# Mutating a minibinder against ribosome-binding factor A

The target was ribosome-binding factor A from the Bacteroidota/Chlorobiota group.

Target sequence: MSIRTERIAGEIMKALAAPLKRIAEELSAGFITVTEVRVSPDLQTARIYISVFGGRVTPTDVLAHIEEEEAGRLRAQVARSIQLRYAPQLRFYVDDSLDRAQRINALLDSVRPADEAEQGEGGATGEDDA

Starting binder: QQQQQQLKELIKEYREYFEKKFLNFYKQMKEQLEENGGKDPEQKELLKQFEEFMNSFEEKLKKLQ

Computed backbone of the complex, before any changes:
Amino acid sequence: MSIRTERIAGEIMKALAAPLKRIAEELSAGFITVTEVRVSPDLQTARIYISVFGGRVTPTDVLAHIEEEEAGRLRAQVARSIQLRYAPQLRFYVDDSLDRAQRINALLDSVRPADEAEQGEGGATGEDDA
Amino acid sequence: QQQQQQLKELIKEYREYFEKKFLNFYKQMKEQLEENGGKDPEQKELLKQFEEFMNSFEEKLKKLQ
Repeated sequence: MSIRTERIAGEIMKALAAPLKRIAEELSAGFITVTEVRVSPDLQTARIYISVFGGRVTPTDVLAHIEEEEAGRLRAQVARSIQLRYAPQLRFYVDDSLDRAQRINALLDSVRPADEAEQGEGGATGEDDA
Repeated sequence: QQQQQQLKELIKEYREYFEKKFLNFYKQMKEQLEENGGKDPEQKELLKQFEEFMNSFEEKLKKLQ
């Protein structure tokens, strides 16, 4: 990304903070965070990666709501904030890194060193120490 | 022996990757809580849960090194 697209990406990220916080409250989605914004070189699209933590809805449900109910409003708010003649088209994506971390954390519970707790070699052990 | 060393290096890579991600998530969650005056009890509890998860995850990875 160029310096110009990086600056615009940062401005988009700032512009989205308040409306995403409102959306998180409306959906009881816990925290919605923007983890990355990638602006195309021609400034016509902005890819926005979001993560969701702790809510009662899935990241996929949040994404669907944004695309169906919020997209025009978010685009208009971005356009006002960054003062471009034409606002980029916003495309939203899930950043699954928190979900992956949670899955790895659960896996670590099943792989934890059996030798520290006891020898779990009954042939039925589910640990992946090797 | 070689498999255990490969696992240790993979664990190190995951620790570095997730440390960066966790710090970014934590910073943004904390900023959102502060915009509510720091008093939303549901957000405070979720932030605490994230801190506990982050600390637990890093502790488990350290034990495998």

Every structure and binding outcome described here was computed, not measured.

## Gln3Ser, Phe18Val and Lys60Arg

Predicted affinity fell with Gln3Ser, Phe18Val and Lys60Arg, and the mutant could not be placed reliably. Gln3 had made no lasting contact, but Phe18 had rested against target Ala101 and Ile104, while Lys60 had hydrogen-bonded to target Asn105, touched Leu108 and formed a salt bridge with Asp109. Disturbing either site might have been responsible.

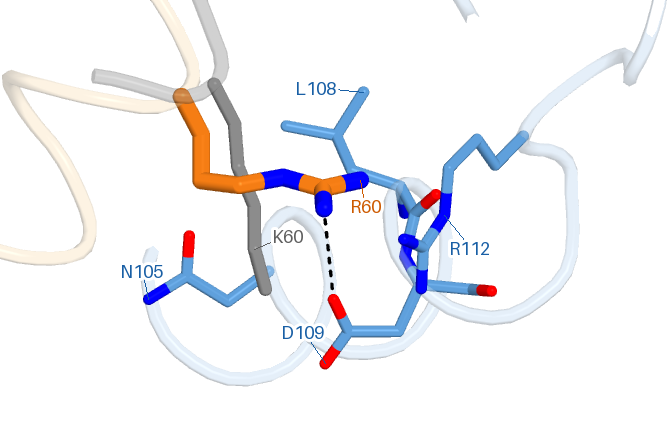
Lys60Arg beside target Asn105, Leu108 and Asp109, with the old side chain gray, the new one orange and target residues blue. Throughout, dashed lines are the polar contacts of just the one model drawn; the text counts only contacts that most of the models share.

## Phe22Val and Asn36Ser

Phe22Val with Asn36Ser improved the modelled interface and became the current lead. Valine only grazed target Leu98 and Ala101, where the ring had sat, and serine largely lost the hydrogen bond to target Lys21. Meanwhile, binder Phe25 traded target Thr35 for Thr33 and Phe53, and binder Ser56 gained a hydrogen bond to target Asn105. Less bulk may have let the helices settle differently.

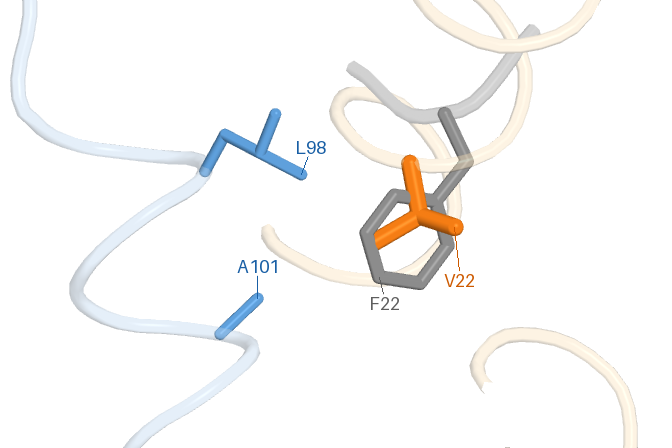
Phe22Val near target Leu98 and Ala101.

## Leu7Ala, Phe25Tyr, Phe57Tyr and Lys63Tyr

Predicted affinity dropped sharply for Leu7Ala, Phe25Tyr, Phe57Tyr and Lys63Tyr, with no dependable pose. Leu7 and Lys63 had lacked stable contacts. Phe25 had nestled among target Phe31, Thr33, Ser51, Phe53 and Leu98, and Phe57 against target Ala101, Ile104 and Asn105. Burying a hydroxyl at either site could have been costly.

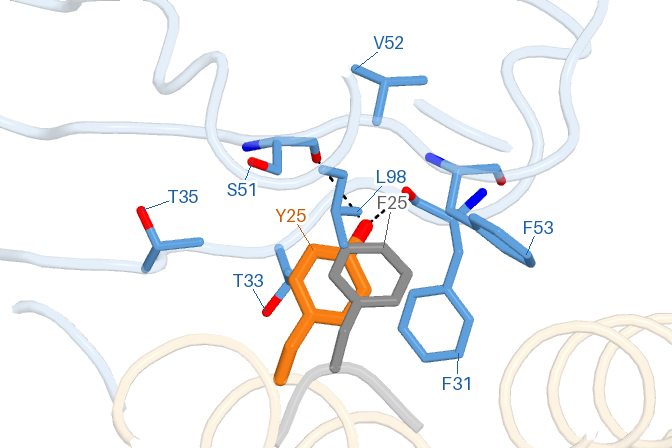
Phe25Tyr among target Phe31, Thr33, Ser51, Phe53 and Leu98.

## Lys8Met, Glu42Leu and Phe50Trp

With Lys8Met, Glu42Leu and Phe50Trp, the modelled interface deteriorated severely and no clear binding mode emerged. Of these positions, only Phe50 had steadily engaged the target, at its Phe53 and Leu98. The larger indole may not have fitted, though it was not tested alone.

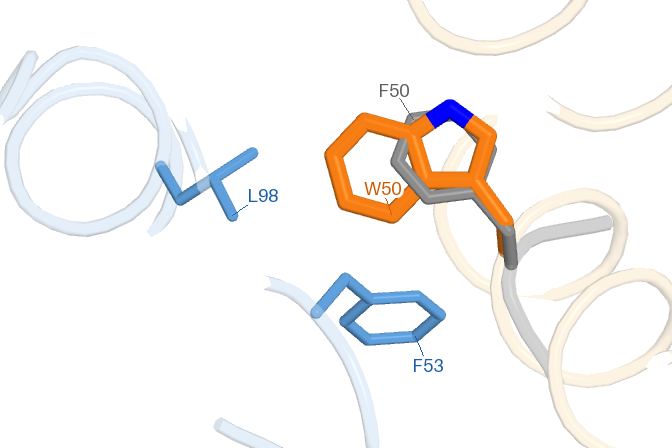
Phe50Trp beside target Phe53 and Leu98.

## Leu7Ala, Leu46Ile, Leu47Gly and Phe53Pro

Leu7Ala, Leu46Ile, Leu47Gly and Phe53Pro greatly lowered predicted affinity and left the pose unresolved. Leu46 had covered target Gly30, Phe31 and Gly54, Leu47 had brushed target Phe31, and binder Phe53 had lain against target Ala101, Gln102 and Asn105. Besides removing that ring, the mutant put proline and glycine into the second helix, plausibly destabilizing it.

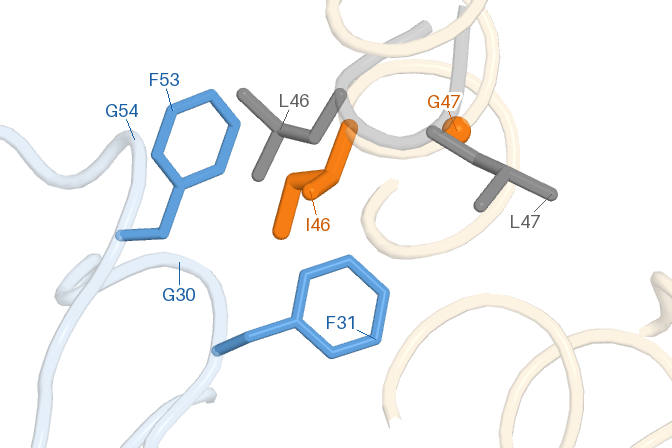
Leu46Ile and Leu47Gly, overlaid on the earlier design's pose, near target Gly30, Phe31 and Gly54.

## Phe18Met

Predicted affinity rose with Phe18Met alone, making this mutant the current lead. Phenylalanine had contacted target Arg100, Ala101 and Ile104; methionine lay against Ser97 and Arg100. Binder Gln3 and Leu7 now reached target Val111 and Leu107, and binder Glu13 formed a salt bridge with Arg100, although some hydrogen bonding to target Asn105 was lost. The flexible side chain may have let the first helix lie closer along the target.

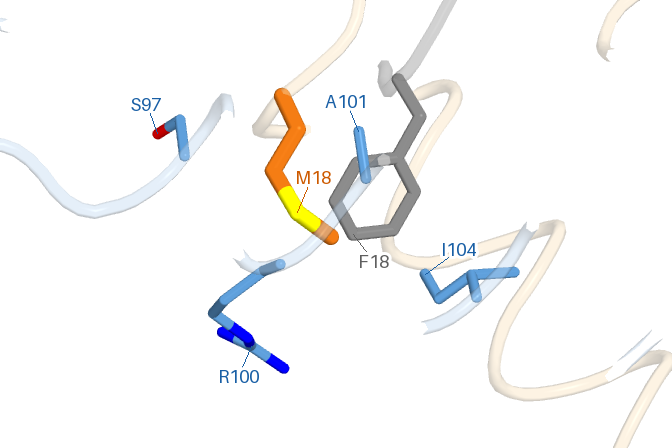
Phe18Met beside target Ser97, Arg100, Ala101 and Ile104.

## Gln49Met and Leu61Lys

The modelled interface became much worse with Gln49Met and Leu61Lys, and the binder found no convincing position. Gln49 had only skimmed target Phe53, and Leu61 target Leu108, so the contacts explained little. A charge at 61 may have disturbed nonpolar packing between the binder's helices.

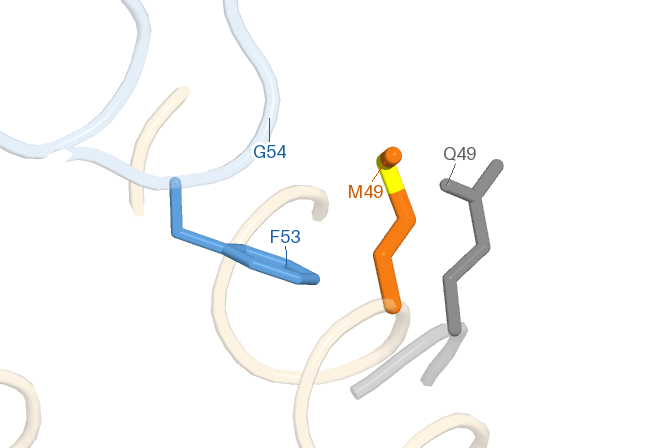
Gln49Met near target Phe53 and Gly54.

## Phe25Met, Glu42Ile, Leu46Gly and Leu61Val

Phe25Met, Glu42Ile, Leu46Gly and Leu61Val together raised predicted affinity, and all were carried forward. Met25 kept target Ser51 and Leu98 and gained Thr35, giving up the ring's wider reach. Ile42 newly met target Ser28, while Val61 stayed marginal. Gly46 surrendered most of leucine's contact, but binder Gln43 gained a hydrogen bond to the target Gly30 backbone and binder Leu47 settled against target Phe31. Trimming bulk may have allowed a closer approach, but no mutation could be credited individually.

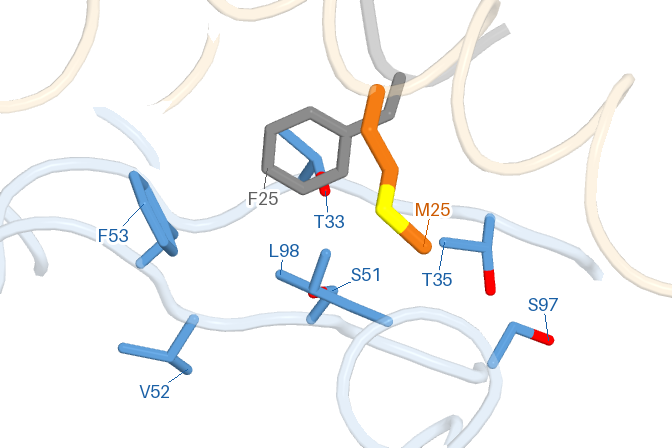
Phe25Met among target Thr33, Thr35, Ser51, Phe53 and Leu98.

## Tyr17Lys, Asn24Leu and Phe57Ile

The modelled interface improved with Tyr17Lys, Asn24Leu and Phe57Ile, which formed the new current lead. Leu24 rested on target Thr35, whereas asparagine had just grazed Val34. Ile57 kept target Asn105 but released Ile104 and Leu108; binder Glu13 and Tyr14 picked up the former, and binder Leu10 the latter. This repacking perhaps outweighed placing Lys17, where tyrosine had made no stable contact, near the like charge of target Arg100.

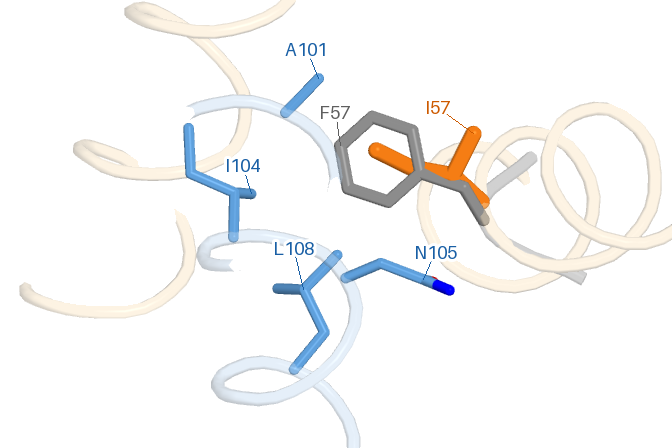
Phe57Ile beside target Ile104, Asn105 and Leu108.

## Leu7Gln

Leu7Gln left predicted affinity about unchanged and was not kept. Glutamine touched target Leu108 and Val111 as leucine had, though binder Lys60 lost its hydrogen bond to the target Asn105 backbone. This peripheral position apparently tolerated a polar group.

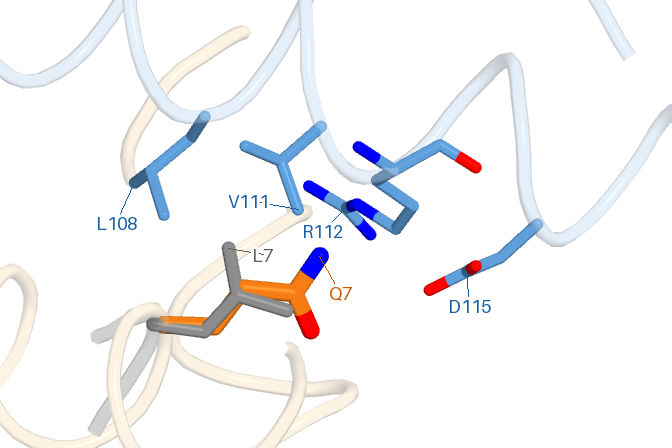
Leu7Gln near target Leu108 and Val111.

## Leu7Val and Met18Ile

The modelled interface held steady with Leu7Val and Met18Ile, so the current lead stayed. Val7 retained target Val111 but not Leu108, and Ile18 retained Ser97, Arg100 and Ala101 but not Ile104. Binder Tyr14 also lost packing. The shorter, branched side chains seemed adequate, without offering an advantage.

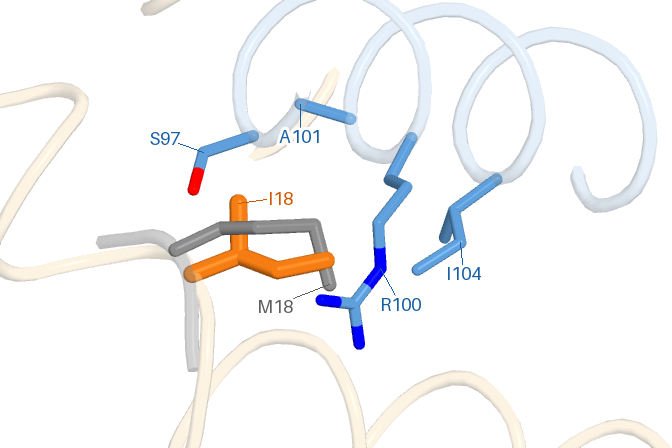
Met18Ile beside target Ser97, Arg100, Ala101 and Ile104.

## Gln4Leu, Gln32Ala and Phe53Gly

Predicted affinity declined with Gln4Leu, Gln32Ala and Phe53Gly. Leu4 lost glutamine's contact with target Ala114. Ala32 still touched target Lys21 and Phe31 but could not supply the hydrogen bond to the Ile32 backbone. Gly53 merely brushed target Asn105, leaving Leu98, Ala101 and Gln102 without the ring. Any of these losses could have contributed.

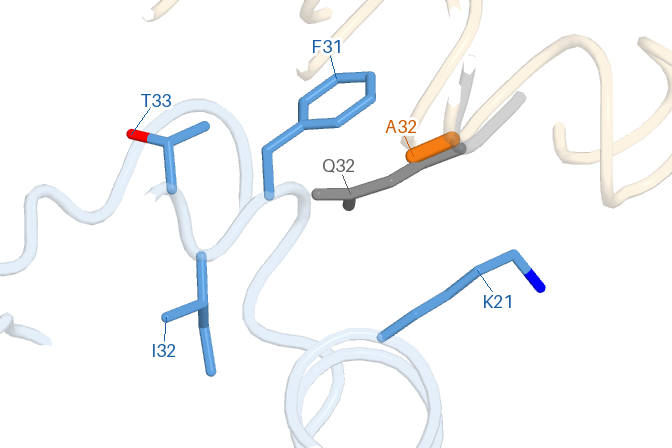
Gln32Ala near target Lys21, Phe31 and Ile32.

## Gln6Ile

Gln6Ile made little difference to predicted affinity and was set aside. Glutamine had hardly reached target Val111, and isoleucine made no lasting contact, so the added hydrophobicity apparently found nothing to bury.

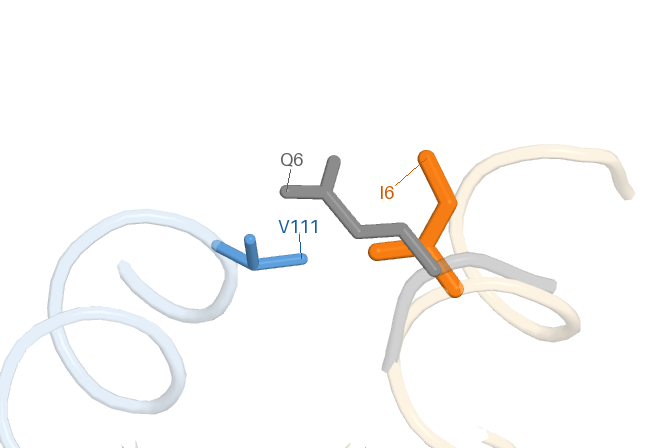
Gln6Ile near target Val111.

## Tyr14Asp and Glu35Arg

The modelled interface deteriorated markedly with Tyr14Asp and Glu35Arg. Tyrosine had covered target Ala101 and Ile104, whereas aspartate only skimmed Arg100. Nearby contacts shifted, with binder Leu10 losing target Leu107 and Leu108. Position 35 remained at the fringe of target Lys21, though now with the same charge. Replacing a ring with a short acid beside a nonpolar patch seemed the likelier cause.

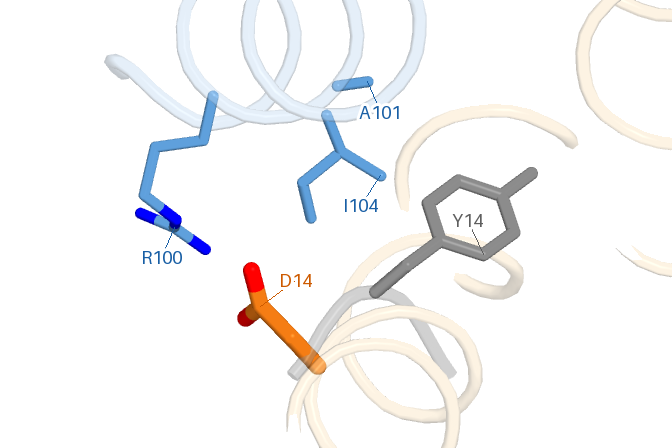
Tyr14Asp beside target Arg100, Ala101 and Ile104.

## Gly46Glu and Lys60Asn

Predicted affinity stayed level with Gly46Glu and Lys60Asn, and neither was retained. Glu46 filled out contacts with target Phe31 and Gly54 and hydrogen-bonded to the Gly55 backbone, but binder Gln43 lost target Gly30. Asn60 gave up the salt bridge while hydrogen-bonding to target Asn105, Asp109 and Arg112. Gains and losses appeared to balance.

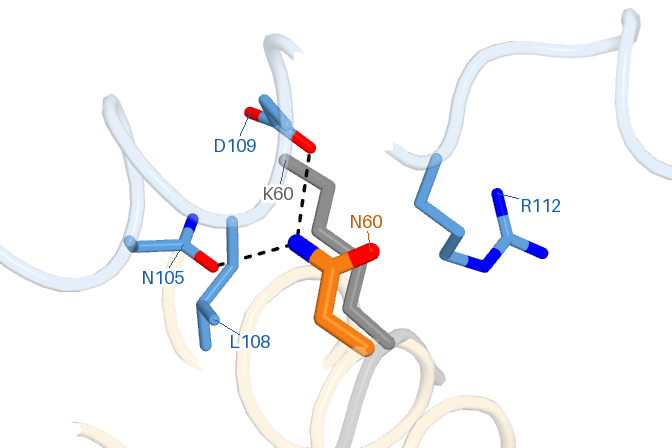
Lys60Asn beside target Asn105, Leu108, Asp109 and Arg112.

## Gln32Arg and Phe50Leu

Gln32Arg with Phe50Leu reduced predicted affinity. Arg32 preserved the Phe31 contact and Ile32 backbone hydrogen bond on the target but left its Lys21, perhaps through charge repulsion. Leu50 still met target Phe53 and Leu98, with less bulk. Binder Ser36 and Gln43 lost hydrogen bonds to target Lys21 and Gly30, suggesting that this end of the interface had loosened.

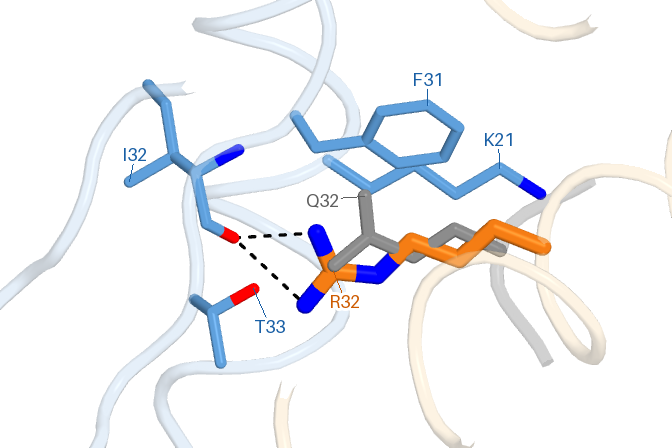
Gln32Arg near target Lys21, Phe31 and Ile32.

## Leu24Ile and Glu35Leu

The modelled interface was much the same with Leu24Ile and Glu35Leu, and the current lead stood. Ile24 pulled back from target Thr35, while Leu35 leaned on target Lys21, which glutamate had scarcely reached. One small contact may have replaced another.

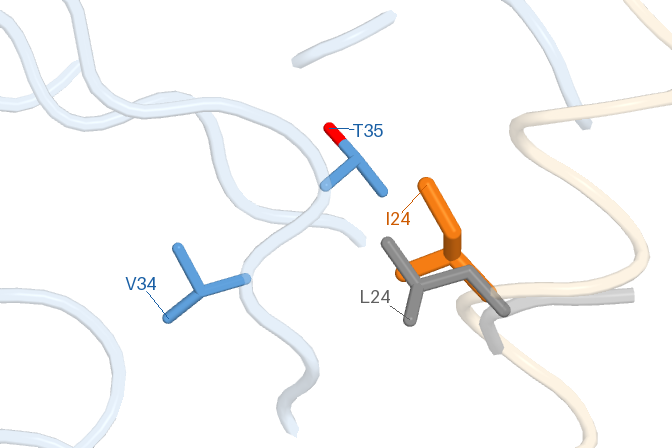
Leu24Ile near target Val34 and Thr35.

## Leu7Lys and Phe53Tyr

Predicted affinity fell with Leu7Lys and Phe53Tyr. Lys7 kept leucine's contacts with target Leu108 and Val111. Tyr53 still lay against target Ala101, Gln102 and Asn105 and added a hydrogen bond to the Ala101 backbone, but lost Leu98. Since position 7 had accepted glutamine, the hydroxyl was suspect, although lysine's charge could not be excluded.

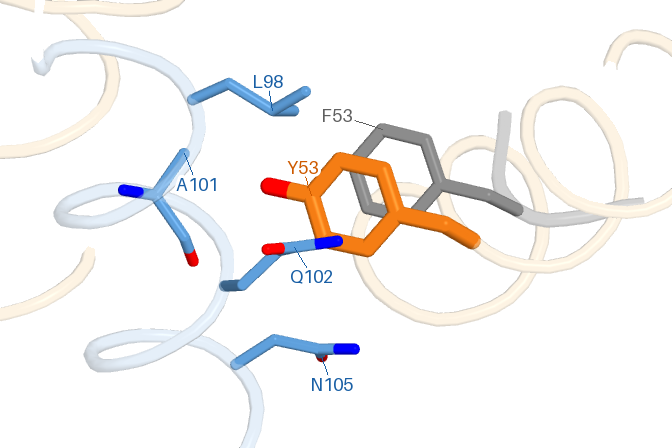
Phe53Tyr beside target Leu98, Ala101, Gln102 and Asn105.

## Leu10Val

Leu10Val scarcely moved predicted affinity and was not adopted. Valine held target Ile104 and Leu107 but lost Leu108, and binder Glu13 slipped off Ile104. A smaller nonpolar residue seemed sufficient here.

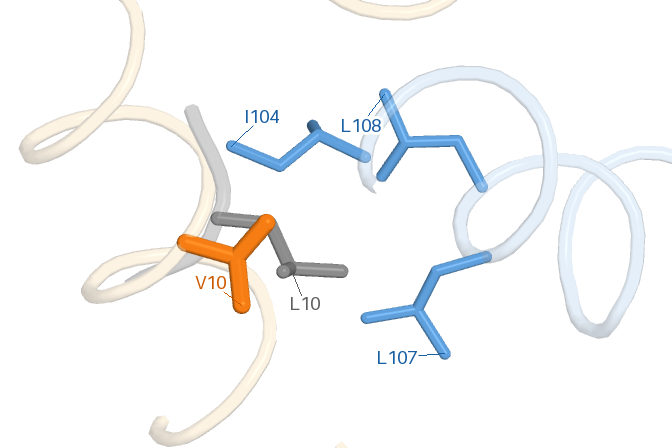
Leu10Val beside target Ile104, Leu107 and Leu108.

## The final design

The best design carried Tyr17Lys, Phe18Met, Phe22Val, Asn24Leu, Phe25Met, Asn36Ser, Glu42Ile, Leu46Gly, Phe57Ile and Leu61Val. Its interface was modelled with confidence, and its predicted affinity was far above that of the starting binder.

Final binder: QQQQQQLKELIKEYREKMEKKVLLMYKQMKEQLEESGGKDPIQKEGLKQFEEFMNSIEEKVKKLQ

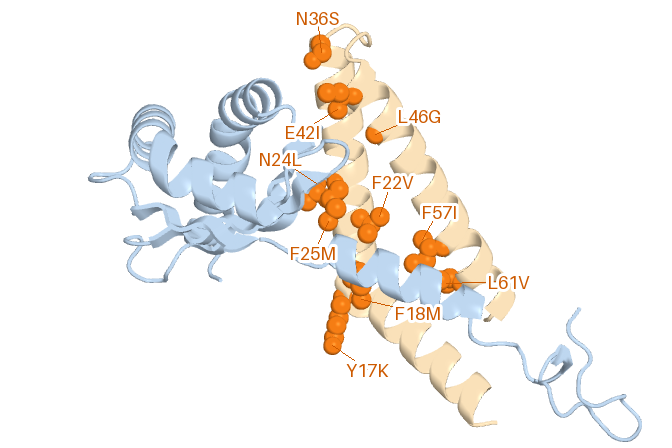
The final complex, with the target pale blue, the binder pale orange and side chains that differ from the start as orange spheres.

## What the predictions favored

The predictions favored nonpolar coverage of the target helix from Leu98 to Leu108 and of the strand surface around its Phe31, Thr35 and Phe53. On the binder, this meant keeping Tyr14, Phe50 and Phe53, with leucine or valine at 10 and leucine or isoleucine at 24. Aliphatic residues served well in place of phenylalanine at 18, 22, 25 and 57, though only Phe18Met was shown to help by itself.

Polar binder residues completed the modelled interface. Gln28, Gln32 and Gln43 hydrogen-bonded to target backbone, Glu13 paired with target Arg100, and binder Lys21 with target Glu36 and Asp95. Lysine or asparagine at 60 engaged target Asn105 and Asp109.

The predictions argued against an acid at binder position 14, tyrosine at 25, 53 or 57, resizing Phe50, replacing Gln32, lysine at 61, and proline or glycine at 53. Each came with other mutations, so these cautions remained inferences.